The site on this single-stranded DNA-binding protein from Pseudomonadota posed a mixed chemical problem. Its strands and loops set hydrophobic side chains among charged ones, so a binder had to cover greasy surface without stranding polar groups away from water.

The target sequence was: MDRASFELIGNVGKLEIKPTNSGRQVAIISLATSERWKTEDGEKHERTYWHRVAVFAPAKVALIASMVQQGTRLRLVGQIRPGSWEDERGQTRYTVEFVISGVGEVEILARGKPKADAERAADKANASGSTGSARRTPA

The starting binder, a nanobody, was: DVQLQESGGGLVQAGGSLRLSCAASGSDDDFFNIGWWRQAPGKEREFVARINIFDPPKLADSVKGRFTISIDSAENTLALQMNRLKPEDTAVYYCFASDSDSYWGQGTQVTVSS

Predicted structure:
């Protein structure tokens, strides 16, 4: 059986829930993953990568809307989908999309710890309008 | 097989308005990119507007402020509202959609008389 899948474990940067052309909803997640290493002289280094993930399954979108916010740590499993579009000059632009549908997974590993920053982040999040919709923190 | 069908084209006087619609059949999936291109006689096809699920809608500079692209949730169609039409907007307007494949409609004629 053919397969093209991804697994991402990282922390949510932005979350947006919006309508699609079929009248359903999609959750768009920006997820950060980091690599860390030391050089031979002991210096620590870190590199952060940002990934965009589209979640279409209604039950998973509902879970994200209620439980996920900026800082939430997630495990995401889904399908790698190549795609393309033509830009305004007629050139084909190729993309690789990360998509979660009915068979994928959205697993919450930690809700984040925005307590001190939550007061400031909540004010900024409301002003920006593009961060996580579920303003949930652990008790 | 995915099929795209445009509607709403026609003849209109300069300064007028038209609303184009595009309906998809043959698939229940949502597309990552949906939009409009146009082609005037003797000219190359040019971009008009696009909706992408990851980004805000994009319009060509020549139509910004006059055209609006949207998803009509009541009809589950892609729409292009064209206001303050000019003779230069005369063209065949093509709906397109893409995911891993690309699909094009047959086109609808828009003619703007001076």
């Amino acid at each position: 059986m053919d397969r093209a899948s991804f697994e991402l474990i990282g922390n949510v940067g932005k979350l947006e829930i919006k309508p699609t052309n079929s009248g359903r909803q999609v959750a768009i997640i920006s997820l950060a993953t980091s690599e860390r290493w030391k050089t031979e002289d002991g210096e620590k280094h870190e590199r952060t990568y940002w990934h965009r993930v589209a979640v279409f399954a209604p039950a998973k979108v509902a879970l994200i809307a209620s439980m996920v916010q900026q800082g939430t740590r997630l495990r995401l499993v889904g399908q790698i989908r190549p795609g393309s579009w033509e830009d305004e000059r007629g050139q084909t632009r190729y993309t690789v999309e990360f998509v979660i549908s009915g068979v994928g997974e959205v697993e919450i590993l930690a809700r984040g710890k925005p307590k001190a920053d939550a007061e400031r982040a909540a004010d900024k999040a409301n002003a920006s309008g593009s961060t996580g919709s579920a303003r949930r923190t652990p008790a | 097989d995915v099929q795209l069908q445009e509607s709403g084209g026609g003849l209109v006087q300069a300064g007028g308005s038209l609303r184009l619609s595009c309906a998809a059949s043959g698939s229940d999936d949502d597309f990552f990119n949906i939009g409009w291109w146009r082609q005037a006689p003797g000219k190359e096809r040019e971009f008009v507007a696009r909706i992408n699920i990851f980004d805000p809608p994009k319009l060509a500079d020549s139509v910004k402020g006059r055209f609006t692209i949207s998803i009509d949730s009541a009809e589950n169609t892609l729409a292009l509202q064209m206001n303050r039409l000019k003779p230069e907007d005369t063209a065949v307007y093509y709906c397109f959609a893409s995911d891993s494949d690309s699909y094009w409609g047959q086109g609808t004629q828009v003619t703007v008389s001076s």

Numbering is sequential along each chain rather than by an antibody scheme. All structures and outcomes here were computed, not measured.

In the starting model, the binder's CDR1 loop lay against target Thr20 to Arg24 and Phe56, and CDR2 reached target Lys18, Ile28 and Arg52. CDR3 met target Ser84, while framework residues touched the region around target Glu88.

## Variant 1: positions 28, 53 and 55

The short version for p.Asp28Leu + p.Ile53Leu + p.Asp55Tyr was much worse predicted binding than the starting design. Binder Asp28 and Ile53 had made backbone hydrogen bonds to target Arg24 and Lys18, respectively, and binder Asp55 a salt bridge with target Arg52. The variant could not be placed reliably, so its contacts, and the substitution responsible, remained unknown. The starting design stayed the current lead.

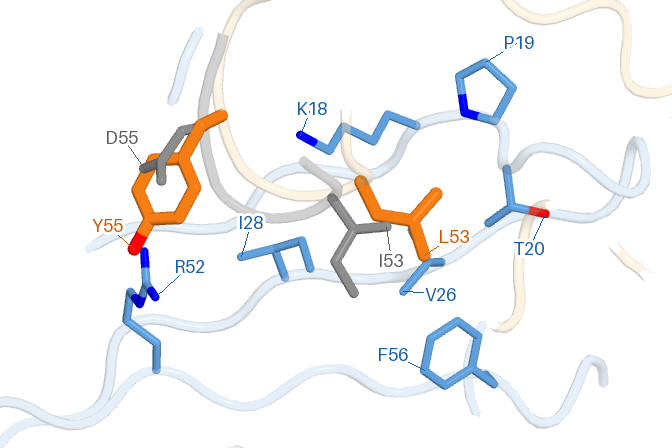
The p.Ile53Leu + p.Asp55Tyr substitutions are overlaid on the earlier pose, with old side chains gray, new ones orange, and target residues including Lys18, Arg52 and Phe56 blue. The close-ups each come from a single predicted structure, whose polar contacts are dashed; the text goes by what most predictions agree on, which may be fewer bonds.

## Variant 2: positions 29, 34 and 52

Introducing p.Asp29Glu + p.Ile34Gln + p.Asn52Ser was predicted to raise binding. Binder Glu29, a methylene longer than aspartate, reached a salt bridge with target Arg81. Binder Ser52 gained a backbone hydrogen bond to target Lys18, while Gln34 mostly gave up isoleucine's contact with target Asn21. The credit could not be divided, and all three entered the current lead.

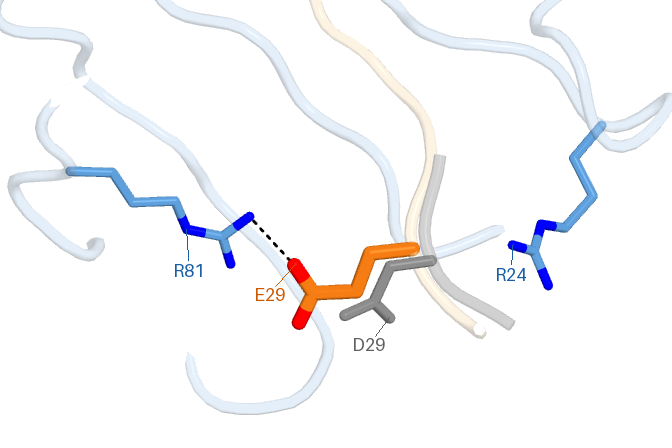
The p.Asp29Glu substitution is shown with target Arg24 and Arg81.

## Variant 3: positions 50 and 100

With p.Arg50Ser + p.Ser100His on the binder, modelled binding went down against the current lead. The short Ser50 lost arginine's contact with target Trp85, and the bulky His100 lost serine's packing and hydrogen bond at target Pro82. Binder Ser98 and Asp99 also lost hydrogen bonds to target Ser84, suggesting that CDR3 had loosened.

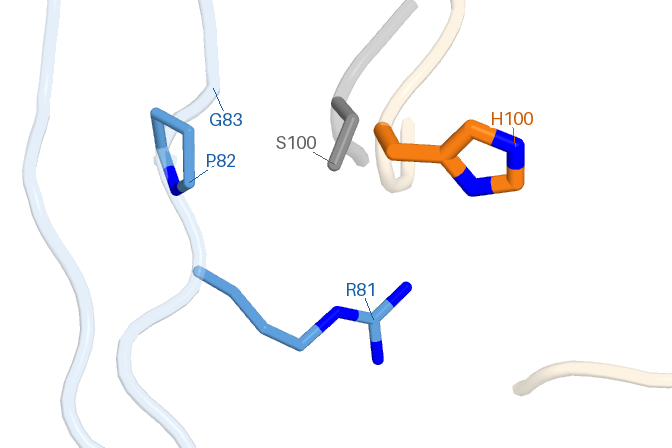
The p.Ser100His substitution is shown with target Arg81, Pro82 and Gly83.

## Variant 4: position 99

Checked computationally, p.Asp99Arg looked like a wash. Both residues paired their backbone with that of target Ser84. A main-chain hydrogen bond needs no particular side-chain charge, which probably explained the tolerance. The current lead kept Asp99.

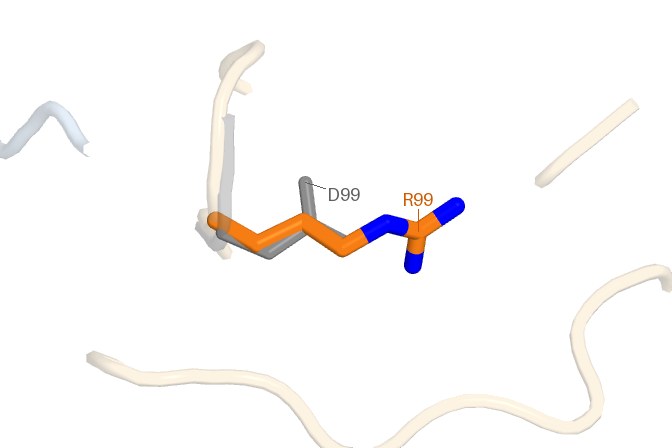
The p.Asp99Arg substitution is shown with no target residue near enough to draw.

## Variant 5: positions 30, 32 and 100

With p.Asp30Thr + p.Phe32Gln + p.Ser100Asn in place, predicted binding fell. Binder Thr30 still hydrogen-bonded to target Thr20 but lost aspartate's bonds to Ser22 and Arg24. Binder Phe32 had covered target Phe56, Gly83, Glu97 and Val99, whereas polar glutamine retained only Glu97. Binder Asn100 merely grazed target Pro82. Any of these losses could have mattered.

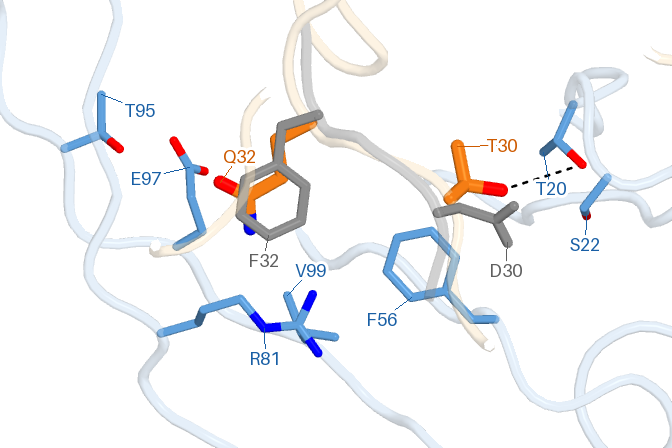
The p.Asp30Thr + p.Phe32Gln substitutions are shown with target residues including Thr20, Phe56 and Glu97.

## Variant 6: position 29

For the reversion p.Glu29Asp, the short version was no predicted change. The salt bridge to target Arg81 disappeared without evident cost, suggesting that it had not driven the gain in variant 2. Surface ion pairs often barely repay the cost of shedding water. The current lead retained Glu29.

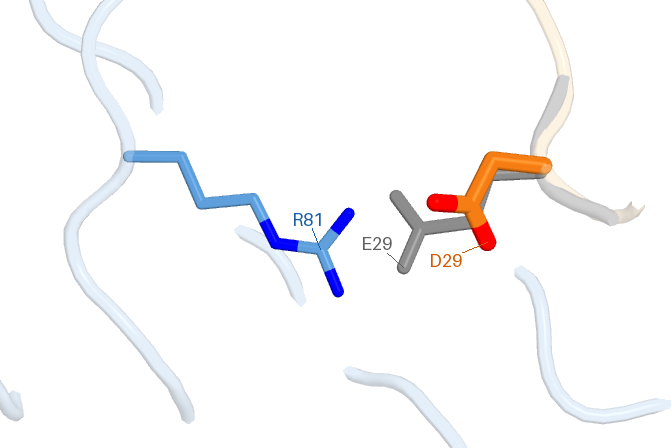
The p.Glu29Asp substitution is shown with target Arg81.

## Variant 7: positions 31, 50 and 53

Introducing p.Phe31Trp + p.Arg50Lys + p.Ile53Trp lowered computed binding. Binder Trp31 and Lys50 preserved contacts with target Asn21 and Trp85, respectively. Binder Trp53 traded target Val26 and Ile28 for Ala54, and binder Glu29 lost its salt bridge. The broad indole may have fitted this aliphatic patch less well than isoleucine, but it was never tested alone.

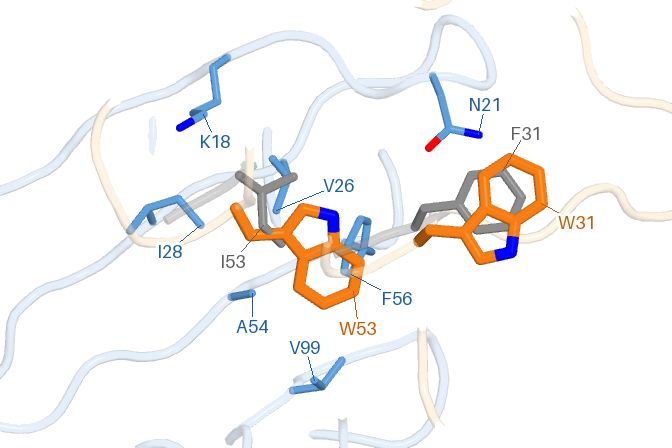
The p.Phe31Trp + p.Ile53Trp substitutions are shown with target residues including Asn21, Val26 and Ile28.

## Variant 8: positions 52, 54 and 101

Placing p.Ser52Ala + p.Phe54Tyr + p.Asp101Trp on the binder sent predicted binding below the current lead. Binder Ala52 kept the backbone bond to target Lys18, Tyr54 added a hydrogen bond to target Glu97, and Trp101 found no lasting partner. Elsewhere, contacts with target Phe56, Gly83 and Asp87 were lost. The contacts at the substituted positions did not explain the decline.

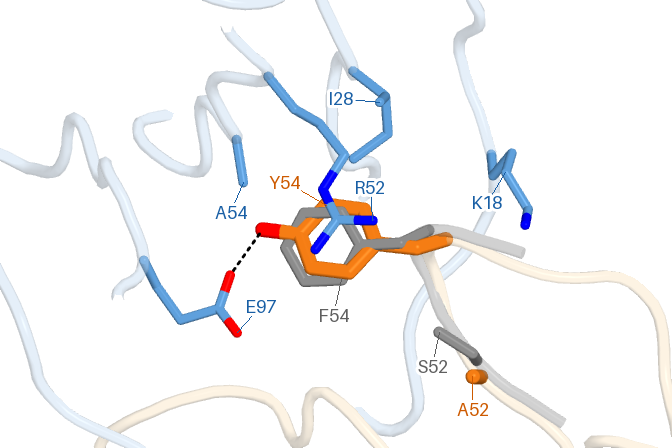
The p.Ser52Ala + p.Phe54Tyr substitutions are shown with target residues including Lys18, Arg52 and Glu97.

## Variant 9: position 31

In the model, p.Phe31Leu looked like a downgrade. Binder Phe31 had rested against target Asn21 and made a backbone hydrogen bond to it, whereas leucine scarcely reached it. Binder Phe32 and Ile53 also lost target Gly83 and Val26, respectively, so the ring may have helped shape the binding loops.

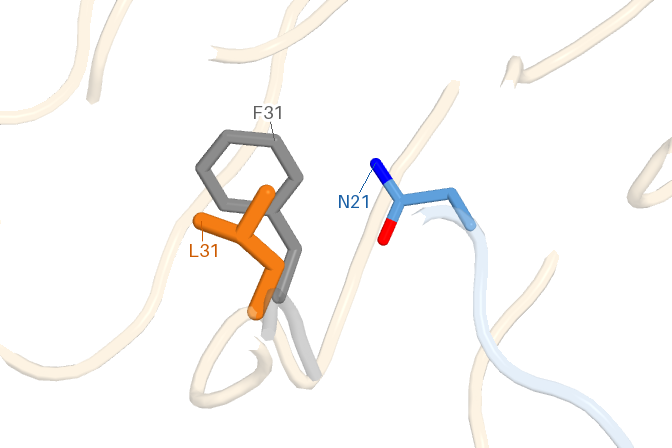
The p.Phe31Leu substitution is shown with target Asn21.

## Variant 10: positions 100 and 102

With p.Ser100Ala + p.Ser102Ile in place, predicted binding rose. Binder Ala100 stayed against target Pro82, exchanging serine's hydrogen bond there for a backbone bond to target Ser84. Binder Ile102 lay against target Ser84 and Trp85, where serine had made little contact. Extra nonpolar surface beside the indole plausibly helped, though neither substitution was isolated. Both joined the current lead.

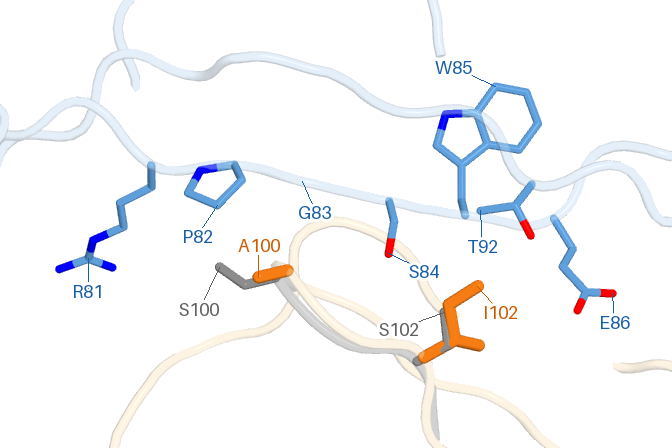
The p.Ser100Ala + p.Ser102Ile substitutions are shown with target residues including Pro82, Ser84 and Trp85.

## Variant 11: position 32

In short, p.Phe32Tyr left expected binding about the same. The ring still met target Phe56, Gly83 and Glu97, though no longer Val99, and binder Asp55 lost its salt bridge to target Arg52. The position apparently tolerated a hydroxyl without profiting from it, and Phe32 stayed.

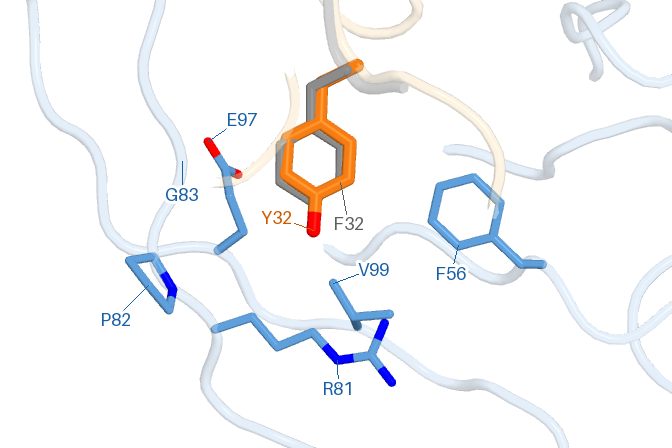
The p.Phe32Tyr substitution is shown with target residues including Phe56, Glu97 and Val99.

## Variant 12: positions 99 and 100

Introducing p.Asp99Asn + p.Ala100Gly was predicted to lower binding sharply. Both binder positions lost their hydrogen bonds to target Ser84, and glycine only brushed target Pro82. CDR3 appeared to have slipped from this strand, and new contacts with target Arg81 and Trp85 did not compensate.

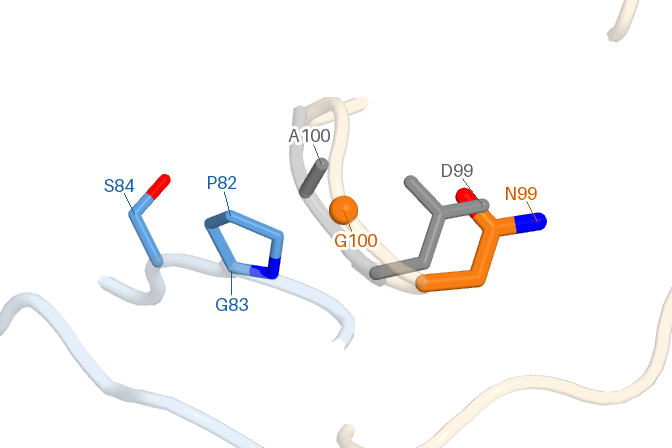
The p.Asp99Asn + p.Ala100Gly substitutions are shown with target Pro82, Gly83 and Ser84.

## Variant 13: position 100

With p.Ala100Gly alone on the binder, modelled binding was far below the current lead. Glycine made a backbone bond with target Ser84, but the packing against target Pro82 vanished, as did binder Asp99's backbone pairing with target Ser84. Removing a methyl group thus sufficed for a large loss, probably by reducing contact and making the loop more flexible.

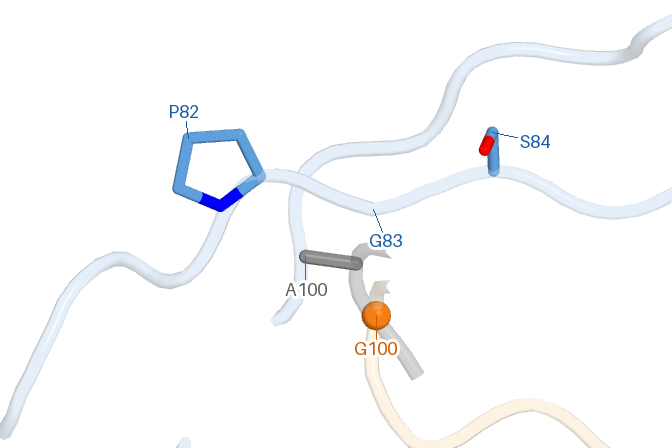
The p.Ala100Gly substitution is shown with target Pro82, Gly83 and Ser84.

## Variant 14: positions 54 and 99

Checked computationally, p.Phe54Trp + p.Asp99Glu looked like an upgrade. Binder Trp54 kept target Ile28, Arg52, Ala54 and Glu97 and added Val53, while binder Glu99 preserved the backbone pairing with target Ser84. Binder Asp55 lost its salt bridge, and Ile53 its contact with target Phe56. Broader aromatic coverage was a plausible but unisolated cause of the gain. Both substitutions were carried forward.

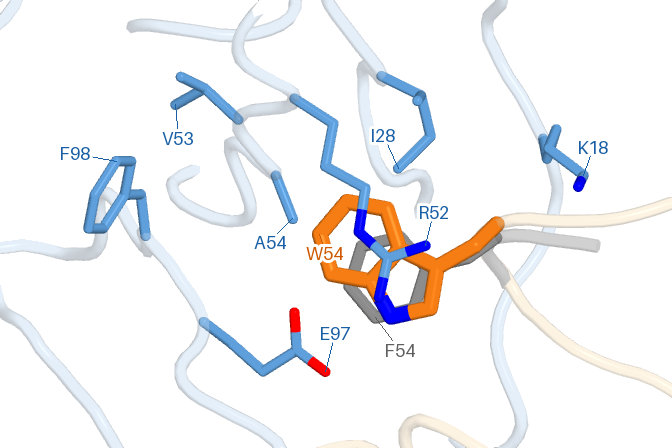
The p.Phe54Trp substitution is shown with target residues including Ile28, Arg52, Val53 and Glu97.

## Variant 15: position 101

With p.Asp101Leu in place, predicted binding stayed level. Either side chain only skimmed target Ser84, so the added hydrophobic surface probably had little to cover. The current lead kept Asp101.

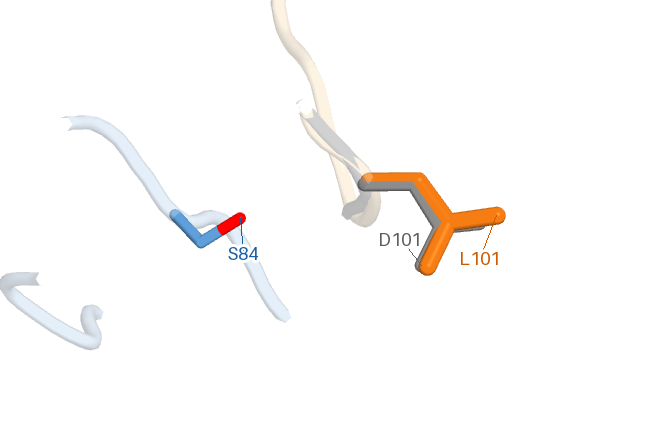
The p.Asp101Leu substitution is shown with target Ser84.

## Variant 16: position 30

The short version for p.Asp30Leu was better predicted binding. Binder Asp30 had hydrogen-bonded to target Thr20 and Ser22 and paired with Arg24. Leucine abandoned that network, kept target Phe56 and gained Val26. Binder Phe31 also released target Asn21, which binder Gln34 and Ile71 took up. Leucine may have suited this partly greasy spot by adding nonpolar contact without burying a charge, and it was retained.

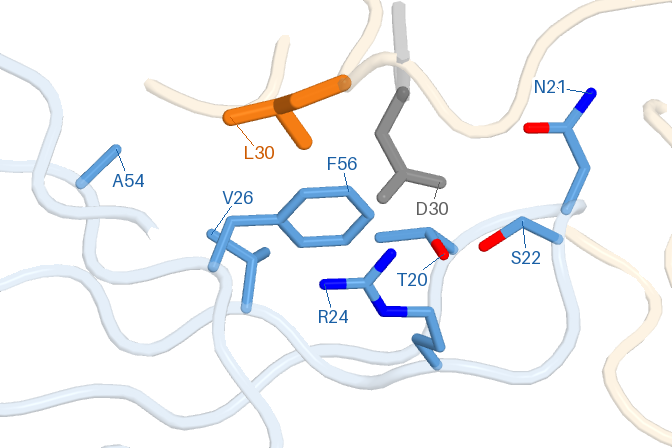
The p.Asp30Leu substitution is shown with target residues including Thr20, Arg24, Val26 and Phe56.

## The resulting design

Variant 16 was the best overall, with a confidently modelled interface and far better predicted binding than the start. It carried p.Asp29Glu + p.Asp30Leu + p.Ile34Gln + p.Asn52Ser + p.Phe54Trp + p.Asp99Glu + p.Ser100Ala + p.Ser102Ile.

Its sequence was: DVQLQESGGGLVQAGGSLRLSCAASGSDELFFNQGWWRQAPGKEREFVARISIWDPPKLADSVKGRFTISIDSAENTLALQMNRLKPEDTAVYYCFASEADIYWGQGTQVTVSS

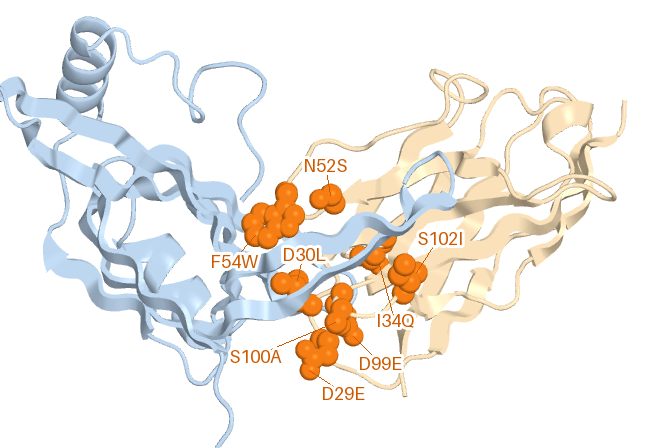
The final complex is shown with the target pale blue, the binder pale orange, and side chains that differ from the start as orange spheres.

The predictions favored nonpolar coverage of the target's strands: leucine at binder position 30 against target Val26 and Phe56, an aromatic ring at 32, and, on evidence from combined substitutions only, isoleucine at 53 and tryptophan at 54. They also favored binder residues 98 to 100 hydrogen-bonded to target Ser84, with alanine at 100 against target Pro82 and, less certainly, isoleucine at 102 beside target Trp85.

The clearest things to avoid in the binder were glycine at 100 and leucine in place of Phe31. Charge at 99 and 101, and the salt bridge from 29, mattered little. Overall, the predictions favored fitted hydrophobic side chains and a well-seated CDR3 backbone over additional polar side-chain contacts.